Student: The target is a putative quinol monooxygenase from Sphingomonas: MPVKIVAFLTPKPGREADLDTAVRAAVAGARTEPGNLRYDAWREKDGVRIVIDELYVDHDAVEAHRNAAHYIAFRGAAGDLLAGPPEVTVVEEIDVVA

The starting antibody Fv, with each chain numbered sequentially, is: VH: DVQLQESGPSLVKPSQTLSLTCSVTGDSVRNILLSWIRKFPGNRLEYMGFVYRERYINYNPSLKSRISITRDTSKNQYYLDLNSVTTEDTATYYCANNFVKYWGQGTLVTVSA VL: DIVLTQSPATLSVTPGNSVSLSCRASQSIQNYVHWYQQKSHESPRLLIKYASKLASGIPSRFSGSGSGTDFTLSINSVETEDFGMYFCQQWINKIMTFGGGTKLEIK

Predicted complex (target, then binder):
Amino acid sequence: MPVKIVAFLTPKPGREADLDTAVRAAVAGARTEPGNLRYDAWREKDGVRIVIDELYVDHDAVEAHRNAAHYIAFRGAAGDLLAGPPEVTVVEEIDVVA
Amino acid sequence: DVQLQESGPSLVKPSQTLSLTCSVTGDSVRNILLSWIRKFPGNRLEYMGFVYRERYINYNPSLKSRISITRDTSKNQYYLDLNSVTTEDTATYYCANNFVKYWGQGTLVTVSA
Amino acid sequence: DIVLTQSPATLSVTPGNSVSLSCRASQSIQNYVHWYQQKSHESPRLLIKYASKLASGIPSRFSGSGSGTDFTLSINSVETEDFGMYFCQQWINKIMTFGGGTKLEIK
Repeated sequence: MPVKIVAFLTPKPGREADLDTAVRAAVAGARTEPGNLRYDAWREKDGVRIVIDELYVDHDAVEAHRNAAHYIAFRGAAGDLLAGPPEVTVVEEIDVVA
Repeated sequence: DVQLQESGPSLVKPSQTLSLTCSVTGDSVRNILLSWIRKFPGNRLEYMGFVYRERYINYNPSLKSRISITRDTSKNQYYLDLNSVTTEDTATYYCANNFVKYWGQGTLVTVSA
Repeated sequence: DIVLTQSPATLSVTPGNSVSLSCRASQSIQNYVHWYQQKSHESPRLLIKYASKLASGIPSRFSGSGSGTDFTLSINSVETEDFGMYFCQQWINKIMTFGGGTKLEIK
């Protein structure tokens, strides 16, 4: 069963550019994961948050992402860059294009 | 648990299109990620591809010019079309849940004049 | 294409003994390796995920190890039900390839 995730990353004031750099590296890493179908980063238009749109082939693929070296590196860097923990939400389909 | 059953012709002539059906029970083809895999004589396995929804398409590059994978959610079926077959396409064809909890029984297709 | 080379091609063993099956990749595939068993007249069955994680319902006598290019499937105390074909599979680039297989047979 594919797993859909939406994540929100709130940068510390003044660290927005550093977070962008870290996120671009995380995106590149995530897209190399065989079990990842989508990993796109969006910037909040009238705010500072980054929104990550993720899709995985199954739950094992989500766990592989969380154990991947590039994810661990991102989490290590993010400790200095984020105002709080990432907000991570697993979501279910209501209406999604076929 | 999801159950998969392959069906289609057992004999296809060279240059024709090989068309196979995977009938699914236990879940909707919309909700699961299925793939096609084939086993050649001599026990060599080859991943062929998958389609999840209409936008997530992954075909083996060696087959890209000849392969089409489609589905019908109302019939709960998953399809393989392989164009311009040769005798080298003789194999047992499986549909499988991607990352493989369950494979179908497989169907042998012989390509012969 | 990433080539997986399995060795030996055939392995004869007396039940109760332990064996190791080798899978070598032509380039690094990290830990994106699965192992499958296929017995006569059956569909392939997933044994090991991500090089070393035991799949659900698989006996603990099966284990996997390795990373990068060299991977091993181990069967501790082979049982008569274990005879058959064993395949490694890589999936690092979403285009899966399989090894040629190892036939495990009774000695």

Every structure and binding outcome here comes from prediction, not measurement.

What happens with VH R30E and VH Y56W?

Tutor: VH R30 forms a salt bridge with target E93 and hydrogen-bonds to the backbone of target V96, while VH Y56 rests on target L37 and L55. The mutant scores far below the starting design, which remains our template, the best design so far. No reliable pose emerges. Glutamate might repel target E93, but the bulky tryptophan could also be responsible.

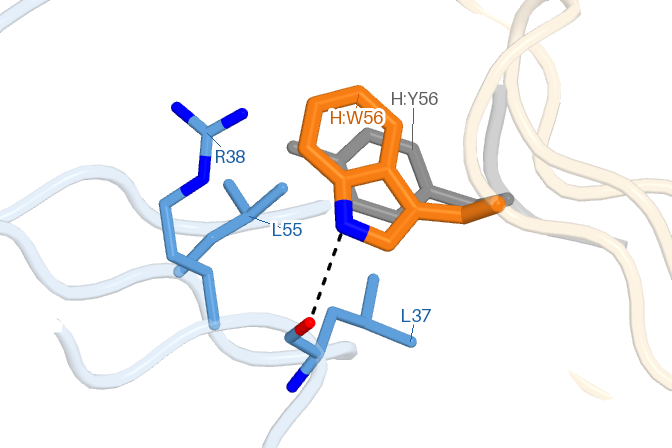
VH Y56W is shown with target L37, R38 and L55, the old side chain gray, the new one orange and the target residues blue. In every panel, a dashed line is a polar contact in that particular model; only those that persist from model to model count as bonds in the text.

Student: What about VH Y56F with VL W91M?

Tutor: VH Y56 again starts on target L37 and L55, and VL W91 lies against target P34 and G35. The pair is predicted to boost binding and enters the template. VH F56 keeps both partners and adds target R38, while VL M91 only grazes target T32 and P34. VH F99 and VL Y32 gain contacts with target P34 and E33, respectively, so removing the large indole may let its neighbors settle against that loop.

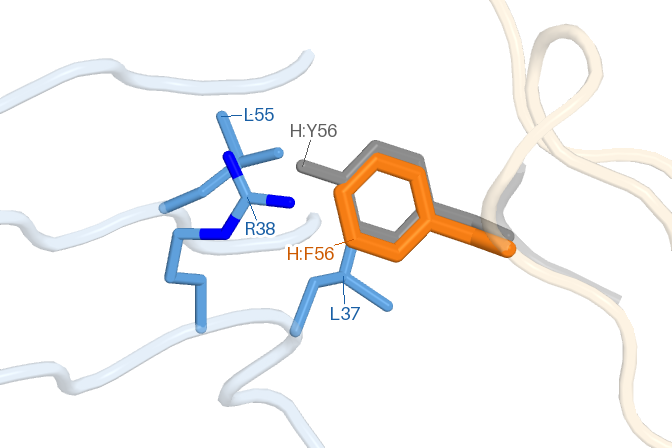
VH Y56F is shown beside target L37, R38 and L55.

Student: How do VL I29V and VL K53N fare?

Tutor: VL I29 has no stable target contact, but VL K53, in CDR-L2, forms salt bridges with target D60 and E63. The mutant scores above the template and replaces it. Neither new residue holds onto the target. Elsewhere, VH N31 reaches target P2 and VH N98 engages target V57 and D58, while VH L33 and F50 lose hydrophobic contacts. The Fv may sit differently, though the local contacts do not explain the gain.

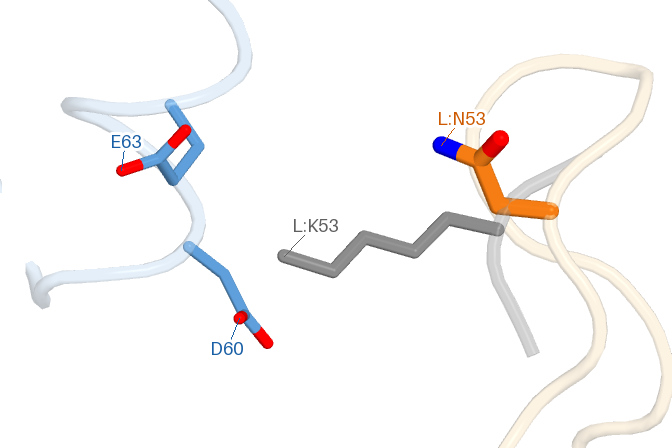
VL K53N appears with target D60 and E63.

Student: And VH Y52L with VL N93K?

Tutor: VH Y52, in CDR-H2, covers target P2 and L37, and VL N93 shares a backbone hydrogen bond with target T32. These replacements are predicted to diminish binding and are dropped. VL K93 preserves the bond, which needs no particular side chain, but VH L52 hardly reaches either partner. Leucine probably covers this nonpolar patch less well than a flat ring.

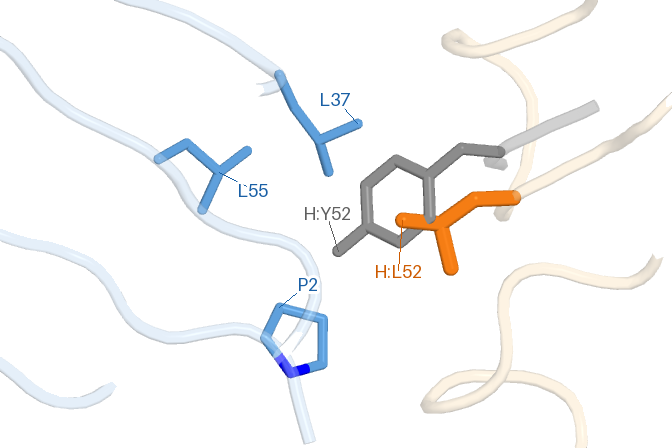
VH Y52L is drawn with target P2, L37 and L55.

Student: What do VH F99L and VH V100M do in CDR-H3?

Tutor: VH F99 leans on target P34, and VH V100 has no lasting partner on the target. Together the replacements score above the template, and both are kept. VH L99 still meets target P34, so a ring seems unnecessary here, and VH M100 stays off the target. Added packing of VH L33 on target V57, VH F56 on target L55 and VL K49 on target D60 suggests a closer overall fit.

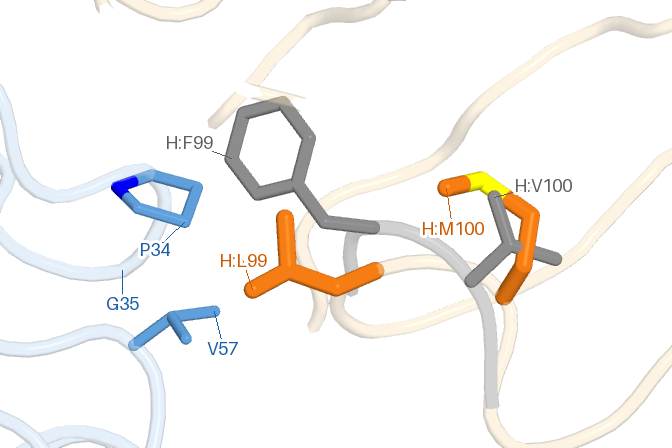
VH F99L and V100M are shown with target P34, G35 and V57.

Student: Suppose we combine VH D27E, L33M and R55E?

Tutor: VH D27 brushes target M1, VH L33 sits on target V57, and VH R55 lies near another positive charge, target R38. The combination is predicted to boost binding and becomes the template. VH E27 and M33 make the same contacts as their predecessors, while VH E55 forms a salt bridge with target R38. Turning repulsion into attraction is the likeliest explanation, although that replacement is not tested alone.

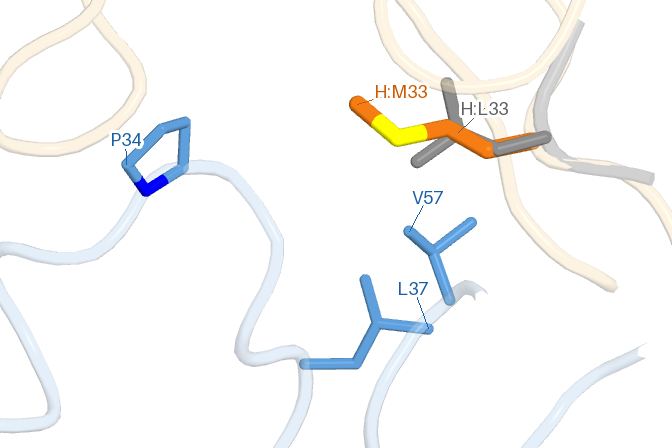
VH L33M appears beside target P34, L37 and V57.

Student: What about VH R30Q, VH N31H and VL Y32S?

Tutor: VH R30 holds target E93 and V96, and VH N31 touches target M1 and P2. VL Y32, in CDR-L1, lies across target T32, E33 and P34, hydrogen-bonding to the threonine. This mutant scores far below the template. VH Q30 loses the salt bridge, VH H31 retains only target M1, and VL S32 has no stable contact. Neighboring CDR-L3 also loses hydrogen bonds, so two separate anchors may be weakened at once.

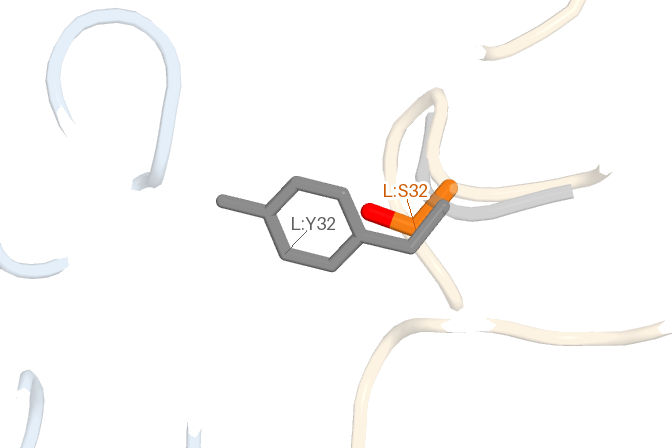
VL Y32S is shown with the old binder laid onto the new pose and no target residue near enough to draw.

Student: And VH N31W, VH R53H and VL M91F?

Tutor: VH N31 contacts target M1 and P2, VH R53 pairs with target E93, and VL M91 now rests on target P34. The set is predicted to diminish binding sharply, so the template stands. The mutant cannot be placed reliably. Mostly neutral histidine would be a poor salt-bridge partner, and the two larger rings might crowd their sites, but these causes cannot be separated.

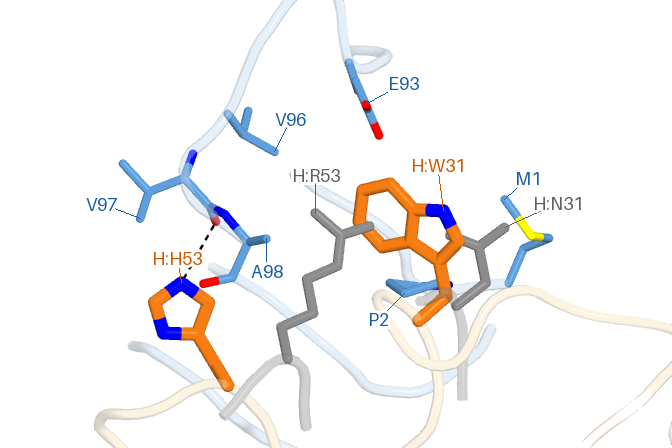
VH R53H and N31W are drawn with target M1, P2, E93 and V96 through A98.

Student: How does VL Y50H with VL K94P compare?

Tutor: VL Y50 lies against A64 in a target helix. VL K94 touches target P34 and hydrogen-bonds to the backbone of target E33 and N36. The pair scores far below the template and has no trustworthy pose. Proline cannot donate hydrogen bonds and may distort CDR-L3, while histidine may cover the helix less well.

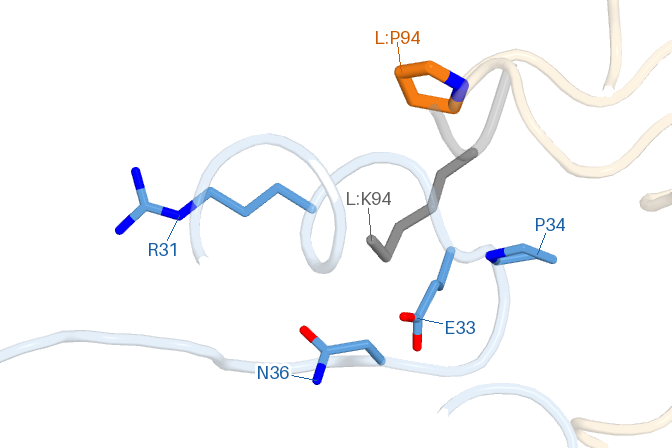
VL K94P is laid onto the earlier design's pose, beside target R31, E33, P34 and N36.

Student: What comes of VH E55P and VL I92R?

Tutor: VH E55 has its salt bridge to target R38, and VL I92 skims target T32. The mutant is predicted to diminish binding and is set aside. VL R92 sits more firmly on the threonine, but VH P55 only grazes target R38. Losing the charge pair plausibly outweighs the extra packing.

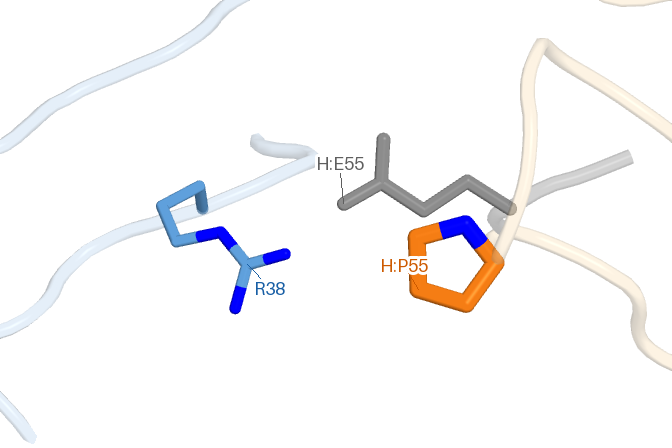
VH E55P is shown next to target R38.

Student: What if VL Y32L accompanies VL Y50R?

Tutor: VL Y32 spans target T32 through P34, and VL Y50 covers target A64. Replacing both scores far below the template. The pose is too uncertain to read, but neither new side chain offers a broad aromatic face, which these sites may prefer.

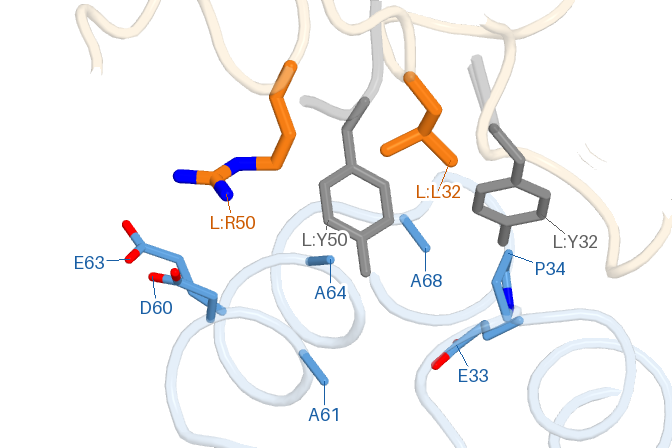
VL Y50R and Y32L appear with target residues including E33, P34, D60 and A64.

Student: And VH E27W with VH F56I?

Tutor: VH E27 makes glancing contact with target M1, and VH F56 rests on target L37. Predicted binding is essentially unchanged, and the template stays. VH W27 remains peripheral, and VH I56 still meets target L37, suggesting that a nonaromatic hydrophobic side chain can serve there.

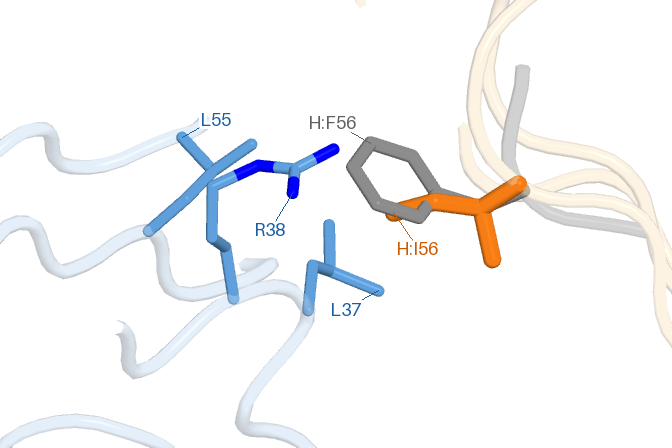
VH F56I is drawn beside target L37, R38 and L55.

Student: How about VH M33V and VL Y32N?

Tutor: VH M33 contacts target V57, while VL Y32 lies along target T32 through P34. This pair is predicted to diminish binding greatly and is not kept. No dependable pose results. Both side chains shrink, so either could leave a gap.

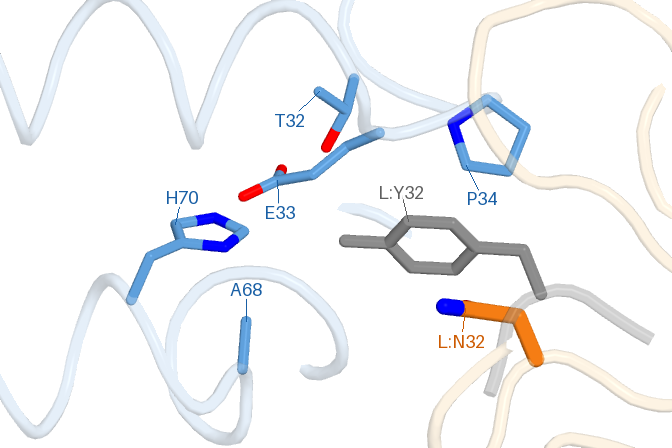
VL Y32N is shown with target T32, E33, P34, A68 and H70.

Student: What does VH R53K do alongside VL Y32S?

Tutor: VH R53 bridges to target E93, and VL Y32 covers target T32 through P34. The mutant scores far below the template. VL S32 again lacks a stable contact, VH K53 rests on target A98 without the salt bridge, and VH R30 lets go of target E93 and V96. Positive charge alone may not substitute for arginine's reach and geometry, though the missing tyrosine could explain much of the drop.

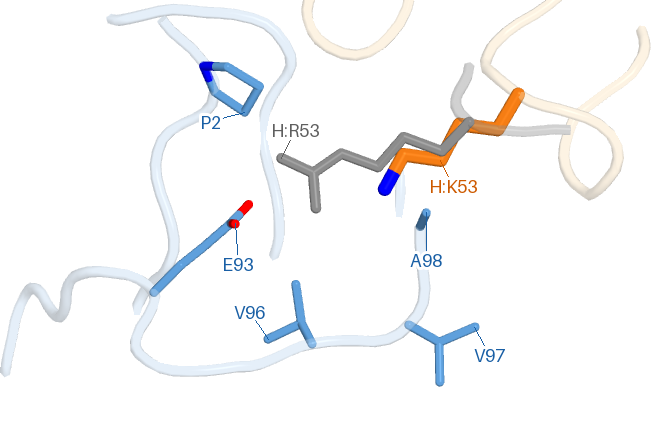
VH R53K appears with target P2, E93 and V96 through A98.

Student: What about VH Y52F, VH E54R and VL M96F?

Tutor: VH Y52 covers target P2 and L37, whereas VH E54 and VL M96 have no consistent target contact. The trio is predicted to boost binding and becomes the template. VH F52 keeps both partners without the hydroxyl, and VL F96 stays off the target. VH R54 lies on target V97 and, like framework VH R71, hydrogen-bonds to the backbone of target A98, although VH R30 loses its bond to target V96. The new hold on the target's C-terminal end probably helps.

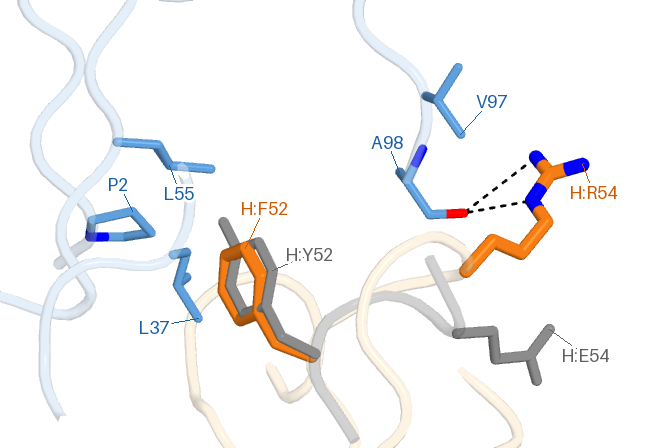
VH Y52F and E54R are shown with target P2, L37, L55, V97 and A98.

Student: And VH R54A, VH N98H and VL Y50D?

Tutor: VH R54 holds target V97 and A98, VH N98 touches target V57, and VL Y50 meets target A64. This mutant scores far below the template. VH H98 adds a hydrogen bond to the backbone of target P34, but VH A54 has only a backbone bond to target A98, and VL D50 scarcely reaches target A64. Lost packing may be the cause, perhaps aggravated by an aspartate near the acidic target D60 and E63.

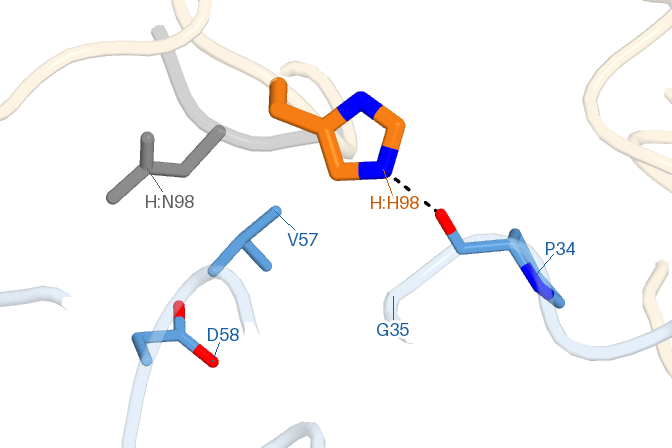
VH N98H is drawn with target P34, G35, V57 and D58.

Student: How do VH F52I and VL Y50F fare?

Tutor: VH F52 spans target P2 and L37, and VL Y50 rests on target A64. They are predicted to diminish binding steeply when replaced together, so the template holds. VH I52 reaches only target L37, while VL F50 keeps its contact. Uncovering target P2 is a plausible cost, though the missing VL hydroxyl may matter too.

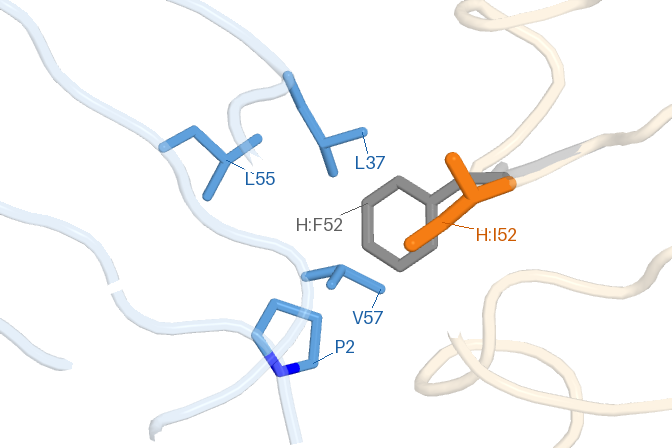
VH F52I appears beside target P2, L37, L55 and V57.

Student: What happens with VH E27V and VH F52V?

Tutor: VH E27 brushes target M1, and VH F52 covers target P2 and L37. The pair scores below the template. VH V27 has no stable contact, and VH V52 keeps target L37 but misses P2. As with leucine and isoleucine, this suggests that spanning both takes a ring.

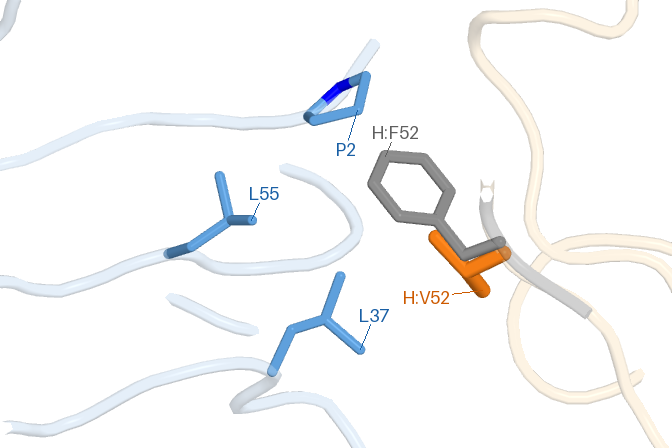
VH F52V is shown with target P2, L37 and L55.

Student: Which design is best overall?

Tutor: It is the template carrying VH D27E, L33M, Y52F, E54R, R55E, Y56F, F99L and V100M, with VL I29V, K53N, W91M and M96F. It scores far above the start and has a confidently predicted interface. Its sequence is: VH: DVQLQESGPSLVKPSQTLSLTCSVTGESVRNIMLSWIRKFPGNRLEYMGFVFRREFINYNPSLKSRISITRDTSKNQYYLDLNSVTTEDTATYYCANNLMKYWGQGTLVTVSA VL: DIVLTQSPATLSVTPGNSVSLSCRASQSVQNYVHWYQQKSHESPRLLIKYASNLASGIPSRFSGSGSGTDFTLSINSVETEDFGMYFCQQMINKIFTFGGGTKLEIK

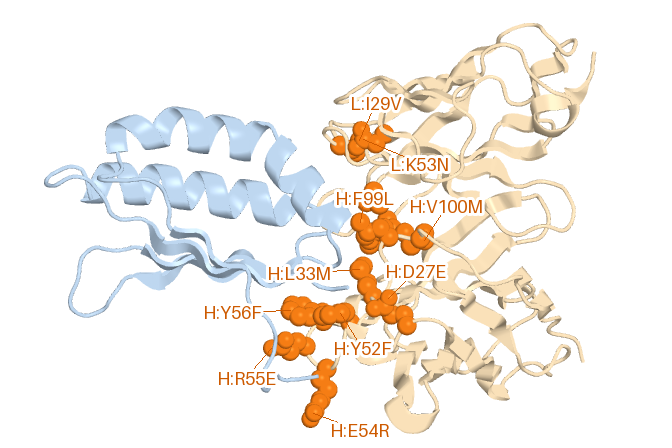
The whole final complex shows the target in pale blue and the binder in pale orange, with side chains that differ from the start as orange spheres.

Student: So what does this target want from a binder?

Tutor: The predictions favor arginines at VH 30 and 53 facing target E93, another at VH 54 against the target's C-terminal end, and glutamate at VH 55 opposite target R38. They favor an aromatic ring at VH 52 across target P2 and L37, with hydrophobic side chains at VH 33 on target V57, VH 56 on target L37, and VH 99 and VL 91 on target P34. They also favor keeping VL Y32 on target T32 through P34, VL Y50 on target A64, and VL K94 bonded to the backbone of target E33 and N36.

Mutants score lower when they break the VH charge pairs, put an aliphatic residue at VH 52, or replace either of those VL tyrosines. Because the replacements always come in groups, each preference is an inference, best supported where several mutants agree, as at VH 52, VL 32 and VL 50.